The target was a SnoaL-like protein from Celerinatantimonas.

Target sequence: MIIEHLKAQYQSLNTENLSALMALYTPDVEFRDPLHQISGQDQLRQYFEKLLTNTLSCEFEFHQSIIQNQQATLSWTMSFSHRQLNRQRPIHVEGCSWLRFNQLVYFHRDYFDVSTLLHDQLPLLGSFSKWLKNRSGQ

Starting binder sequence: SNLLMSYDEFYRQAKDFADAMAAKVKRERGLGDDDEVSDDEIDQAMLEHDPDRFIQLMAYYLAYQLQ

Co-folded model of the target and the binder:
């Protein structure tokens, strides 16, 4: 079943299983999260390739799955570590995915609280305004 | 870029918010236009005034830094 295959690929997301993951999406898939929108399997592959370049680990633990009428809602906890974030310690983000599918997934939208992603990663106060002033002078 | 907000729109919104907060801090302290407000004070004012907007902008800042 497509949803179980999708969950299996996301449990340990990495460059080695990216092609297997992409094969679960249609060529014209729409993918969205709180910050991004990506149209097409090729663009989604490129996005994940860039994301995974500096990712040390990315794993999803799935909790609840509601599947009805060729749609699914999956709740999860994502745990990932990144070379440039949180001193490479794992970051934990809770969220859910809304999926629409036939034989393959053609719509995927993630929902999560961006503040959860940022609390451990925010720079010291002043860094944002300092960056803005430096670019304004240019 | 696949980000919902383009770099130019992100930068514009961040600049406008920071400028508004610098002006707000100056008014609250009775400072003139030529006085400086520290970067710490501006960031703090943004967080206190509109934490959701500040968090959204920080998310895009981080996303653009990591691309």

Every structure and effect described here was computed, and none was measured in a binding experiment.

The first candidate combined N2->P, M58->Q and L66->R, and was predicted to bind far more weakly than the starting design, the initial baseline. Binder N2 had paired its backbone with target Q37, M58 had rested against target L122, P123 and F128, and L66 against target Q84 and L85. No reliable complex emerged. Polar groups at two greasy contacts plausibly hurt, but the replacements could not be separated.

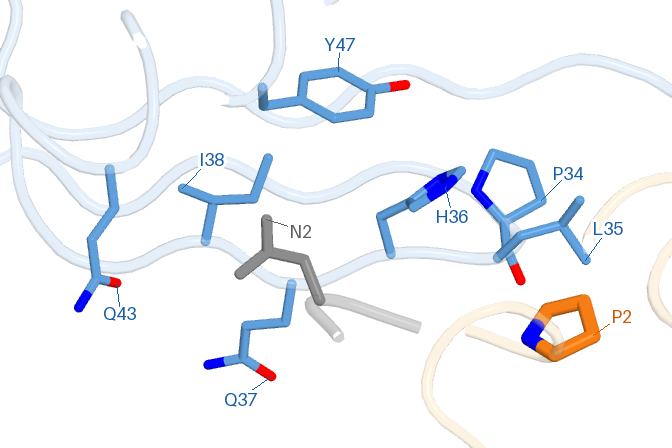
N2->P overlaid on the earlier pose near target H36, Q37 and I38, with the old side chain gray, the new one orange and target residues blue. Each close-up shows one of several predicted models, with close polar atoms joined by dashes; the discussion ignores those that don't recur across predictions.

With L3->R alone, predicted affinity fell sharply. The binder's leucine had lain against target L35 and H36, and the arginine variant could not be placed with confidence. A long, charged side chain was probably a poor substitute for that compact hydrophobic contact.

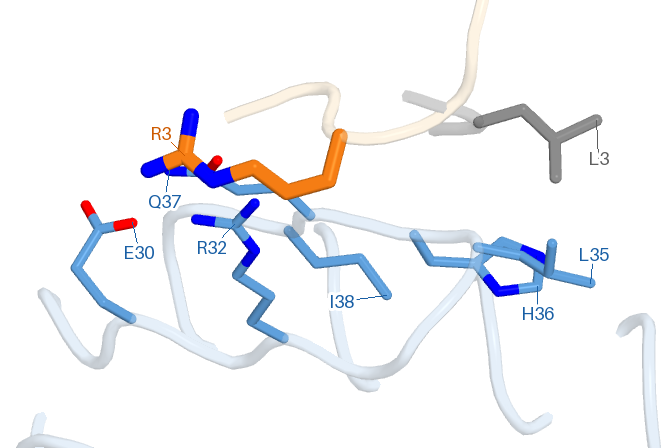
L3->R superimposed on the earlier pose, beside target L35, H36 and Q37.

F10->Q, I55->P and M58->I together were predicted to be highly damaging, leaving no dependable pose. Binder F10 had met target F128 and W131, I55 had touched target S115, and M58 had also reached F128. Losing an aromatic ring, putting proline in a helix and branching the side chain at 58 could each have contributed.

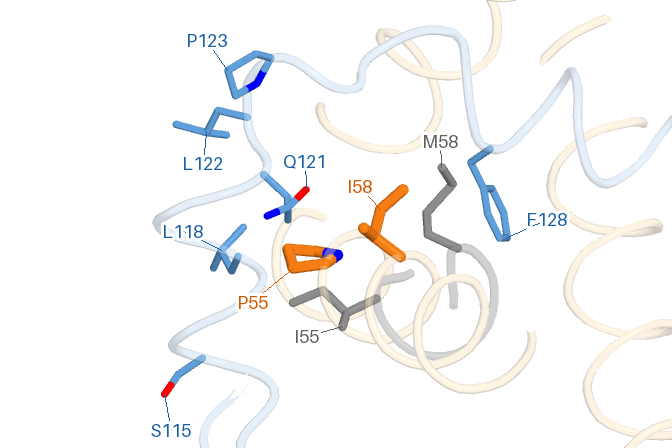
M58->I and I55->P, with target S115, L122, P123 and F128.

L4->N was predicted to be neutral, and the baseline stayed. The binder's asparagine kept the backbone hydrogen bond to target L35 and the packing on L35 and H36, while trading packing on Q37 for hydrogen bonds to the target's main chain. This suggested that the backbone mattered more here than the side chain.

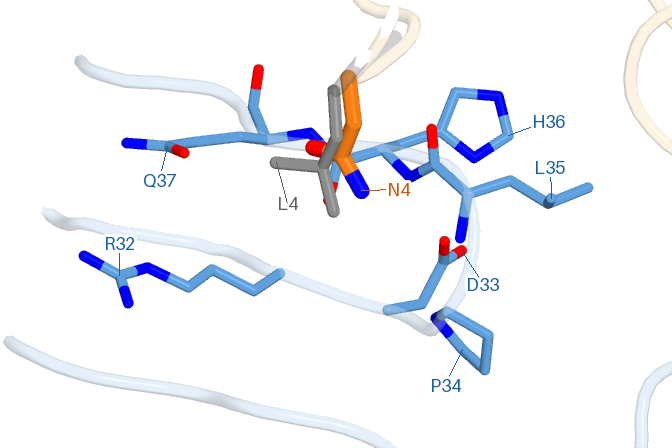
L4->N alongside target L35, H36 and Q37.

The next candidate carried N2->W, L4->R and D43->L. Its predicted affinity was higher, and it became the baseline. Binder W2 retained the backbone pairing with target Q37 and spread its large ring over I38, Q46, Y47 and K50, with a hydrogen bond to Q43. Binder R4 bonded to the backbone of target D33 and H36, though it came near the like-charged R109. Binder L43 gave up the aspartate's hydrogen bonds to target residues 126 to 129 and packed on F128 and S129. The tryptophan's added surface was an attractive explanation, but all three had changed at once.

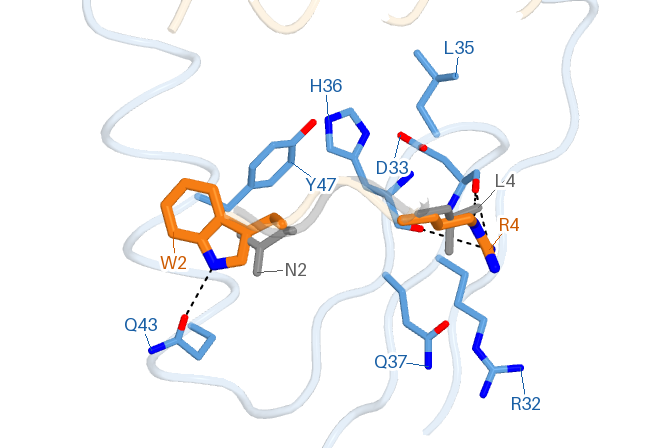
L4->R and N2->W, with target D33, H36, Q37, Q43 and Y47.

Pairing L62->D with L66->R lowered predicted affinity greatly. Binder D62 still touched target L124, now setting a charge against a hydrophobic side chain, while R66 left target Q84 and L85 for the positively charged R87. The whole binder shifted, and its W2 lost hold of target Q37, I38 and Q43. Either charge could have been responsible.

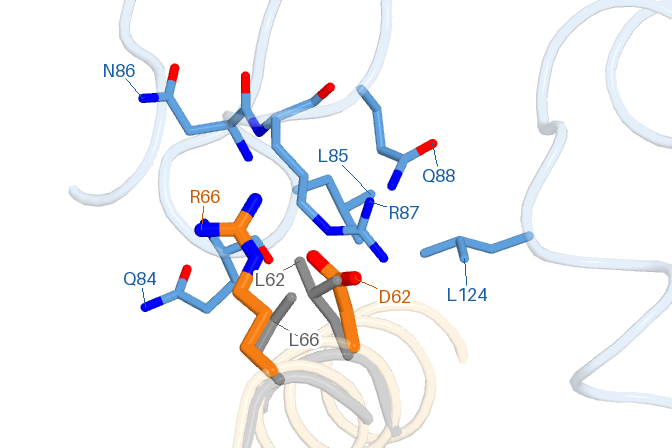
L62->D and L66->R, with the old binder overlaid on the new pose, near target Q84, L85, R87 and L124.

L3->T with F10->Y was predicted to be strongly deleterious, and no trustworthy complex was obtained. Threonine offered less hydrophobic surface for target L35 and H36, and tyrosine added a hydroxyl to the binder ring that had met target W131. The earlier arginine result made position 3 a suspect, without clearing position 10.

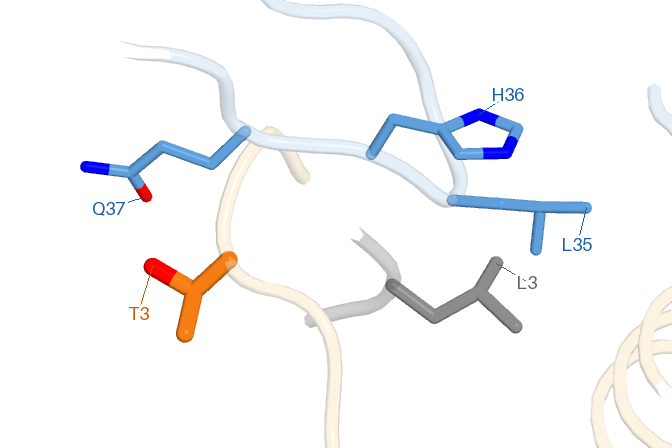
L3->T placed on the earlier pose, next to target L35, H36 and Q37.

A candidate with W2->P and R4->L was predicted to bind more weakly. Binder P2 preserved the backbone bond to target Q37 and touched H36 and I38, but no longer reached Q43, Q46, Y47 or K50. Binder L4 lacked the arginine's bonds to the backbone of target D33 and H36. Both positions had thus surrendered contacts.

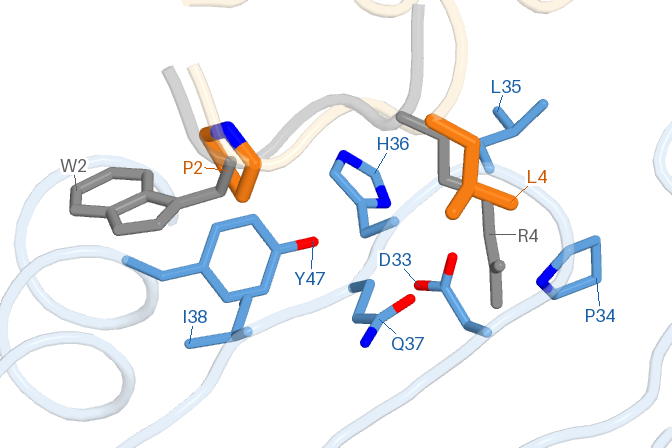
W2->P and R4->L, with target D33, H36, Q37, I38 and Y47.

Predicted affinity dropped steeply with W2->Q and F54->Y, and the pose became uncertain. Glutamine could hardly have matched the tryptophan's coverage of target I38 and Y47. Binder F54 had sat against target L125 and F128, where a hydroxyl might have been unwelcome. Neither effect was isolated.

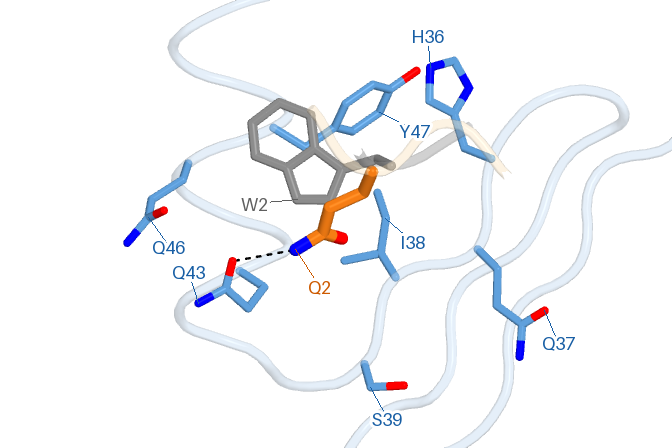
W2->Q near target I38, Q43, Q46 and Y47.

The single replacement Y7->W was predicted to be very damaging. The binder's tyrosine had both packed against target W131 and hydrogen-bonded to it. With no credible pose to inspect, I could only infer that the bulkier ring, lacking the hydroxyl, could not reproduce that fit.

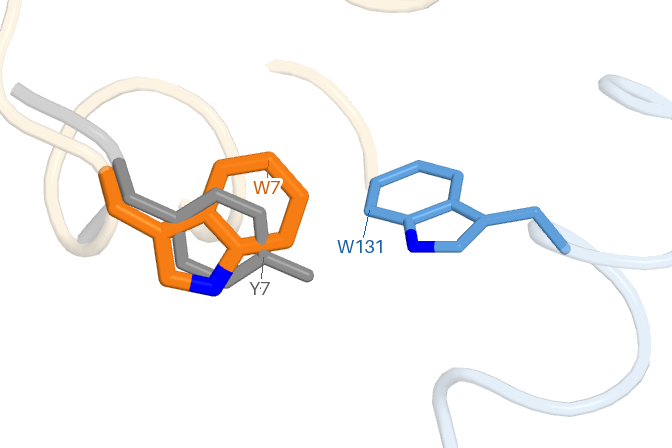
Y7->W mapped onto the earlier pose beside target W131.

For L57->Y, predicted affinity was lower. Both side chains only grazed target F128, and binder Y7 even picked up contact with target G137. The contacts did not explain the loss.

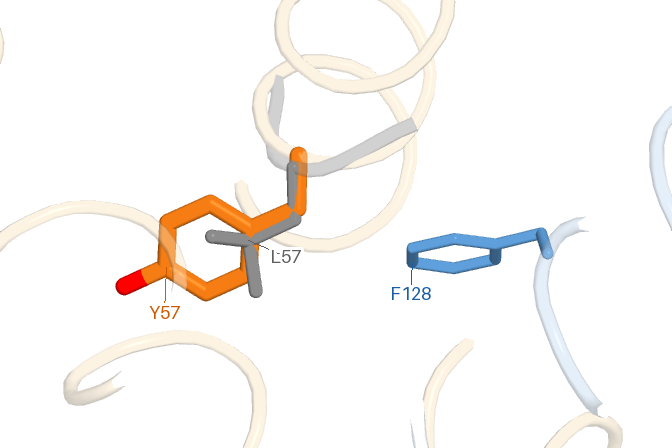
L57->Y next to target F128.

A14->Y was predicted to be deleterious. The binder's alanine had fitted against target W131, whereas the tyrosine lay on F128 and L132. Binder F54 lost its own contact with F128, although L66 gained one with target H82. The large ring may have disturbed packing that the methyl group had left room for.

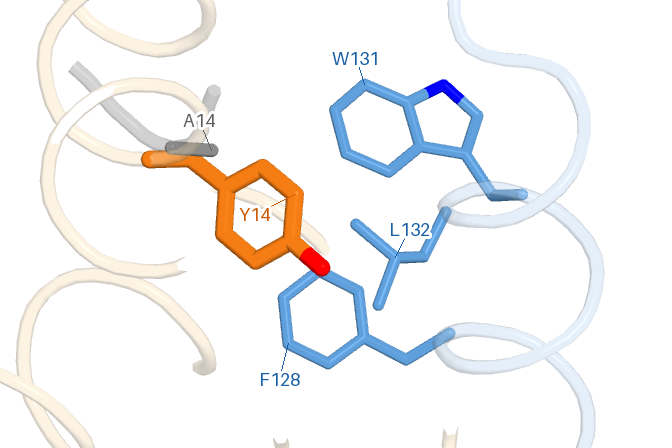
A14->Y among target F128, W131 and L132.

With L62->Y, the binder was predicted to bind more weakly. The tyrosine kept target L124 and added L85, while elsewhere binder Y60 gained a hydrogen bond to the target backbone and R4 lost one. Together with the aspartate candidate, this hinted that a medium-sized, purely hydrophobic residue suited the site best.

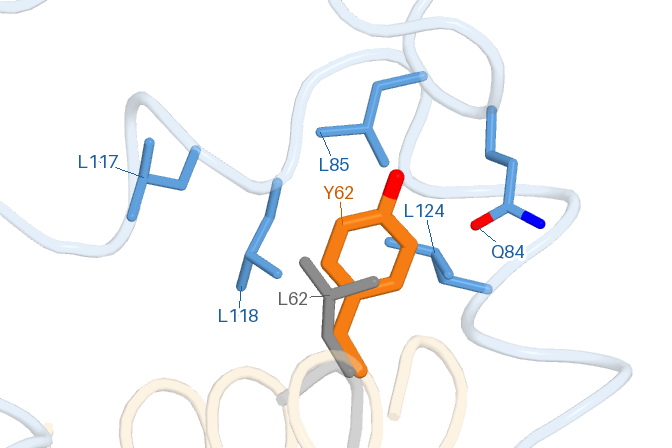
L62->Y with target L85, L118 and L124.

R4->L, now on its own, left predicted affinity essentially unchanged, and R4 was retained. The binder's leucine kept the backbone bond to target L35 and packed on L35, H36 and Q37. The arginine's extra hydrogen bonds therefore seemed dispensable, which pointed to W2->P as the cause of the earlier loss with that pair.

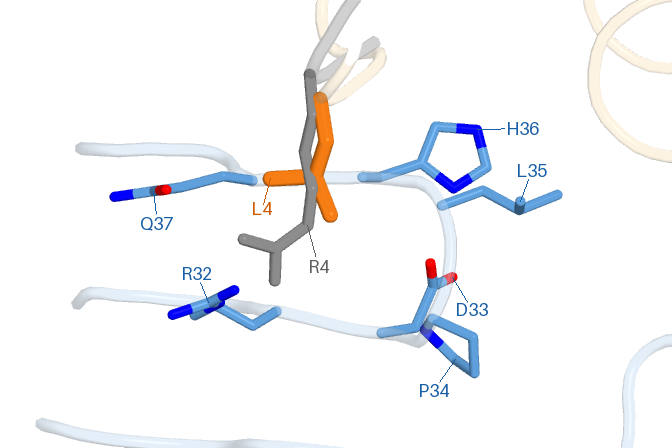
R4->L beside target D33, L35, H36 and Q37.

A59->Q brought a large decrease in predicted affinity, with no convincing pose. The binder's alanine had packed directly on target L35. A longer, polar side chain probably lacked room against that hydrophobic surface.

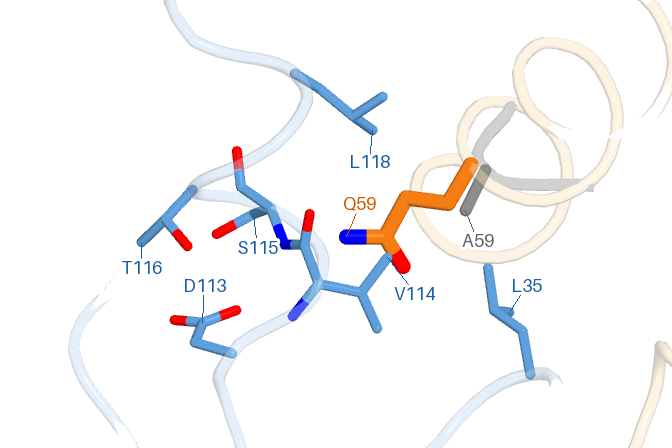
A59->Q overlaid on the earlier pose near target L35, V114 and L118.

I55->Y was predicted to be beneficial and was carried forward as the new baseline. The binder's isoleucine had touched only target S115, while the tyrosine extended to L118 and H119 as well. That broader packing seemed to outweigh the approach of binder D52 to the like-charged target D113, and the loss of contacts between binder L43 and target F128 and between binder L66 and target Q84.

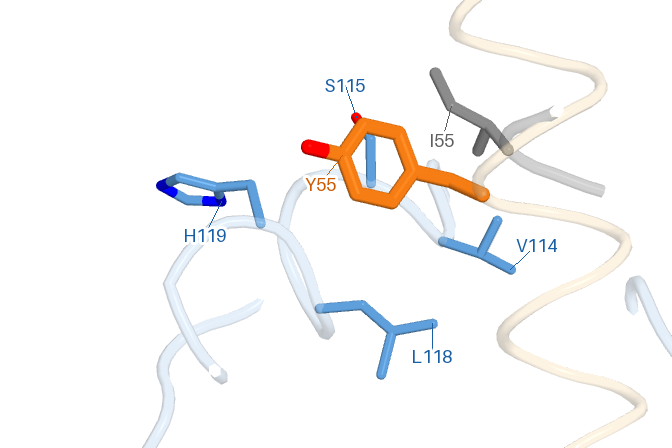
I55->Y with target S115, L118 and H119.

Q56->L was predicted to be tolerated, with no gain, so it was not kept. The binder's glutamine had hydrogen-bonded to the backbone of target P34, and the leucine merely brushed P34, L35 and V114. Binder R4 regained a bond to the backbone of target H36. Evidently little depended on the glutamine's bond, or its loss was offset.

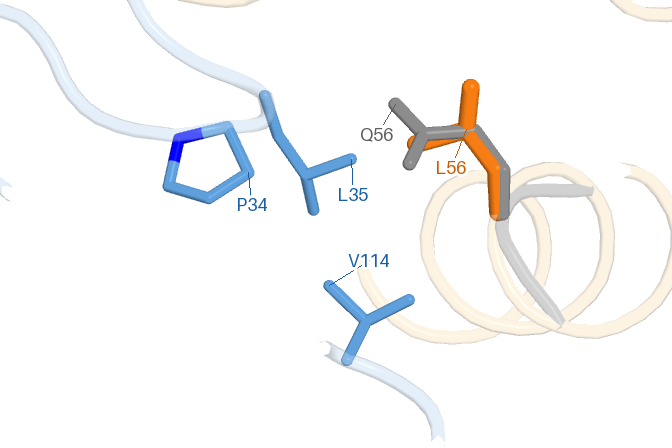
Q56->L near target P34, L35 and V114.

Predicted affinity increased with Y11->E and K15->V, and both entered the baseline. Binder E11 still packed on target W131 and R135, but exchanged the tyrosine's bond to the R135 backbone for a salt bridge with its side chain. Binder V15 packed on R135, which the lysine had scarcely reached. Binder F10 and A18 also gained target F128 and L132, respectively. Adding an acid and removing a positive charge beside an arginine made electrostatic sense, though the credit belonged to the pair.

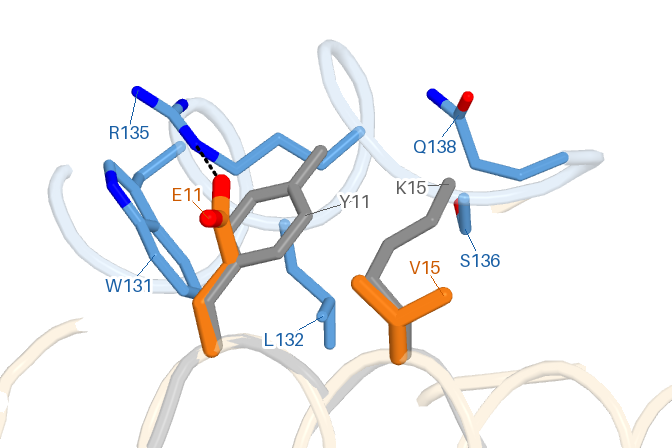
Y11->E and K15->V, with target W131, L132 and R135.

F54->M combined with A59->Y was predicted to bind much more weakly. Binder M54 kept target F128 but lost L125. Binder Y59 reached beyond target L35 and V114 to F112 and L117, while binder Y55 lost target H119 and Y60 lost its bond to the L35 backbone. Crowding at 59 would agree with the glutamine result, but the loss of the ring at 54 may also have counted.

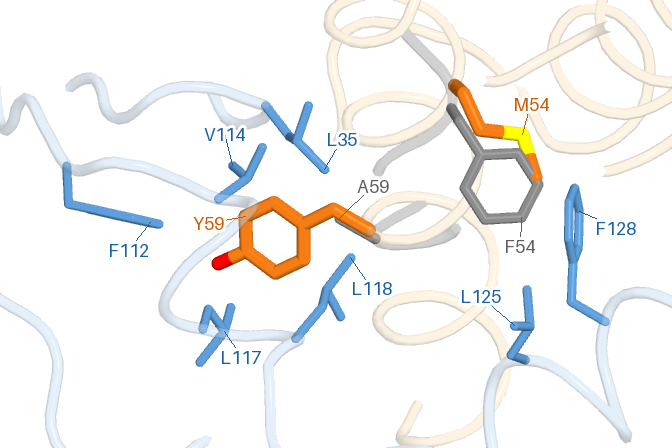
A59->Y and F54->M among target L35, F112, V114, L125 and F128.

The best design was therefore the baseline carrying N2->W, L4->R, Y11->E, K15->V, D43->L and I55->Y. It had a confidently modelled interface and was predicted to bind far more tightly than the starting design.

Final binder sequence: SWLRMSYDEFERQAVDFADAMAAKVKRERGLGDDDEVSDDEILQAMLEHDPDRFYQLMAYYLAYQLQ

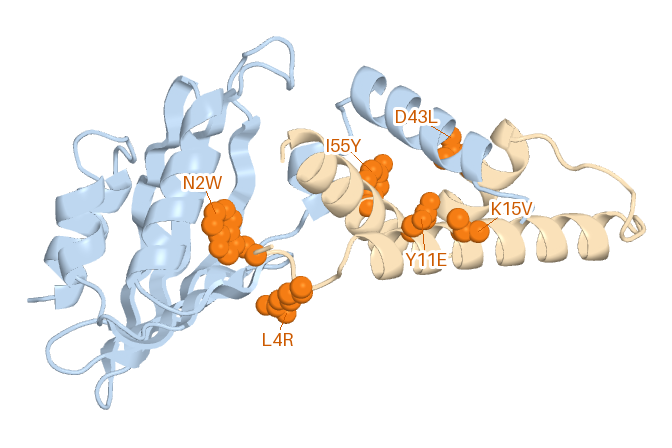
The whole final complex, with the target pale blue, the binder pale orange and the side chains that differ from the start as orange spheres.

For this target, the predictions favored a binder whose N-terminal loop paired its backbone with target L35 and Q37. That loop did best with tryptophan at 2, covering target I38, Q46, Y47 and K50, and leucine at 3, against target L35 and H36. Position 4 accepted leucine, asparagine or arginine.

Along the target's surface from L124 to R135, the predictions favored aromatic and aliphatic packing. Binder Y7, F10 and a small A14 met target W131, while binder F54, M58 and Y61 gathered around target F128, and L43 lay on target L125. Charge was welcome where it had a partner, with binder D39 opposite target K133 and E11, accompanied by V15, at target R135. Nearby, the preferred binder residues were tyrosine at 55 for target S115, L118 and H119, alanine at 59 for target L35 and V114, and leucine at 62 for target L85 and L124.

The predictions argued against arginine at binder position 3, tryptophan at 7, tyrosine at 57 or 62, and bulk at 14 or 59. They also discouraged removing W2 or putting polar or charged groups at 10, 54, 58, 62 and 66, although that evidence came from combined replacements. Extra contacts alone were a poor guide, since enlarged side chains often touched more of the target while predicted affinity fell.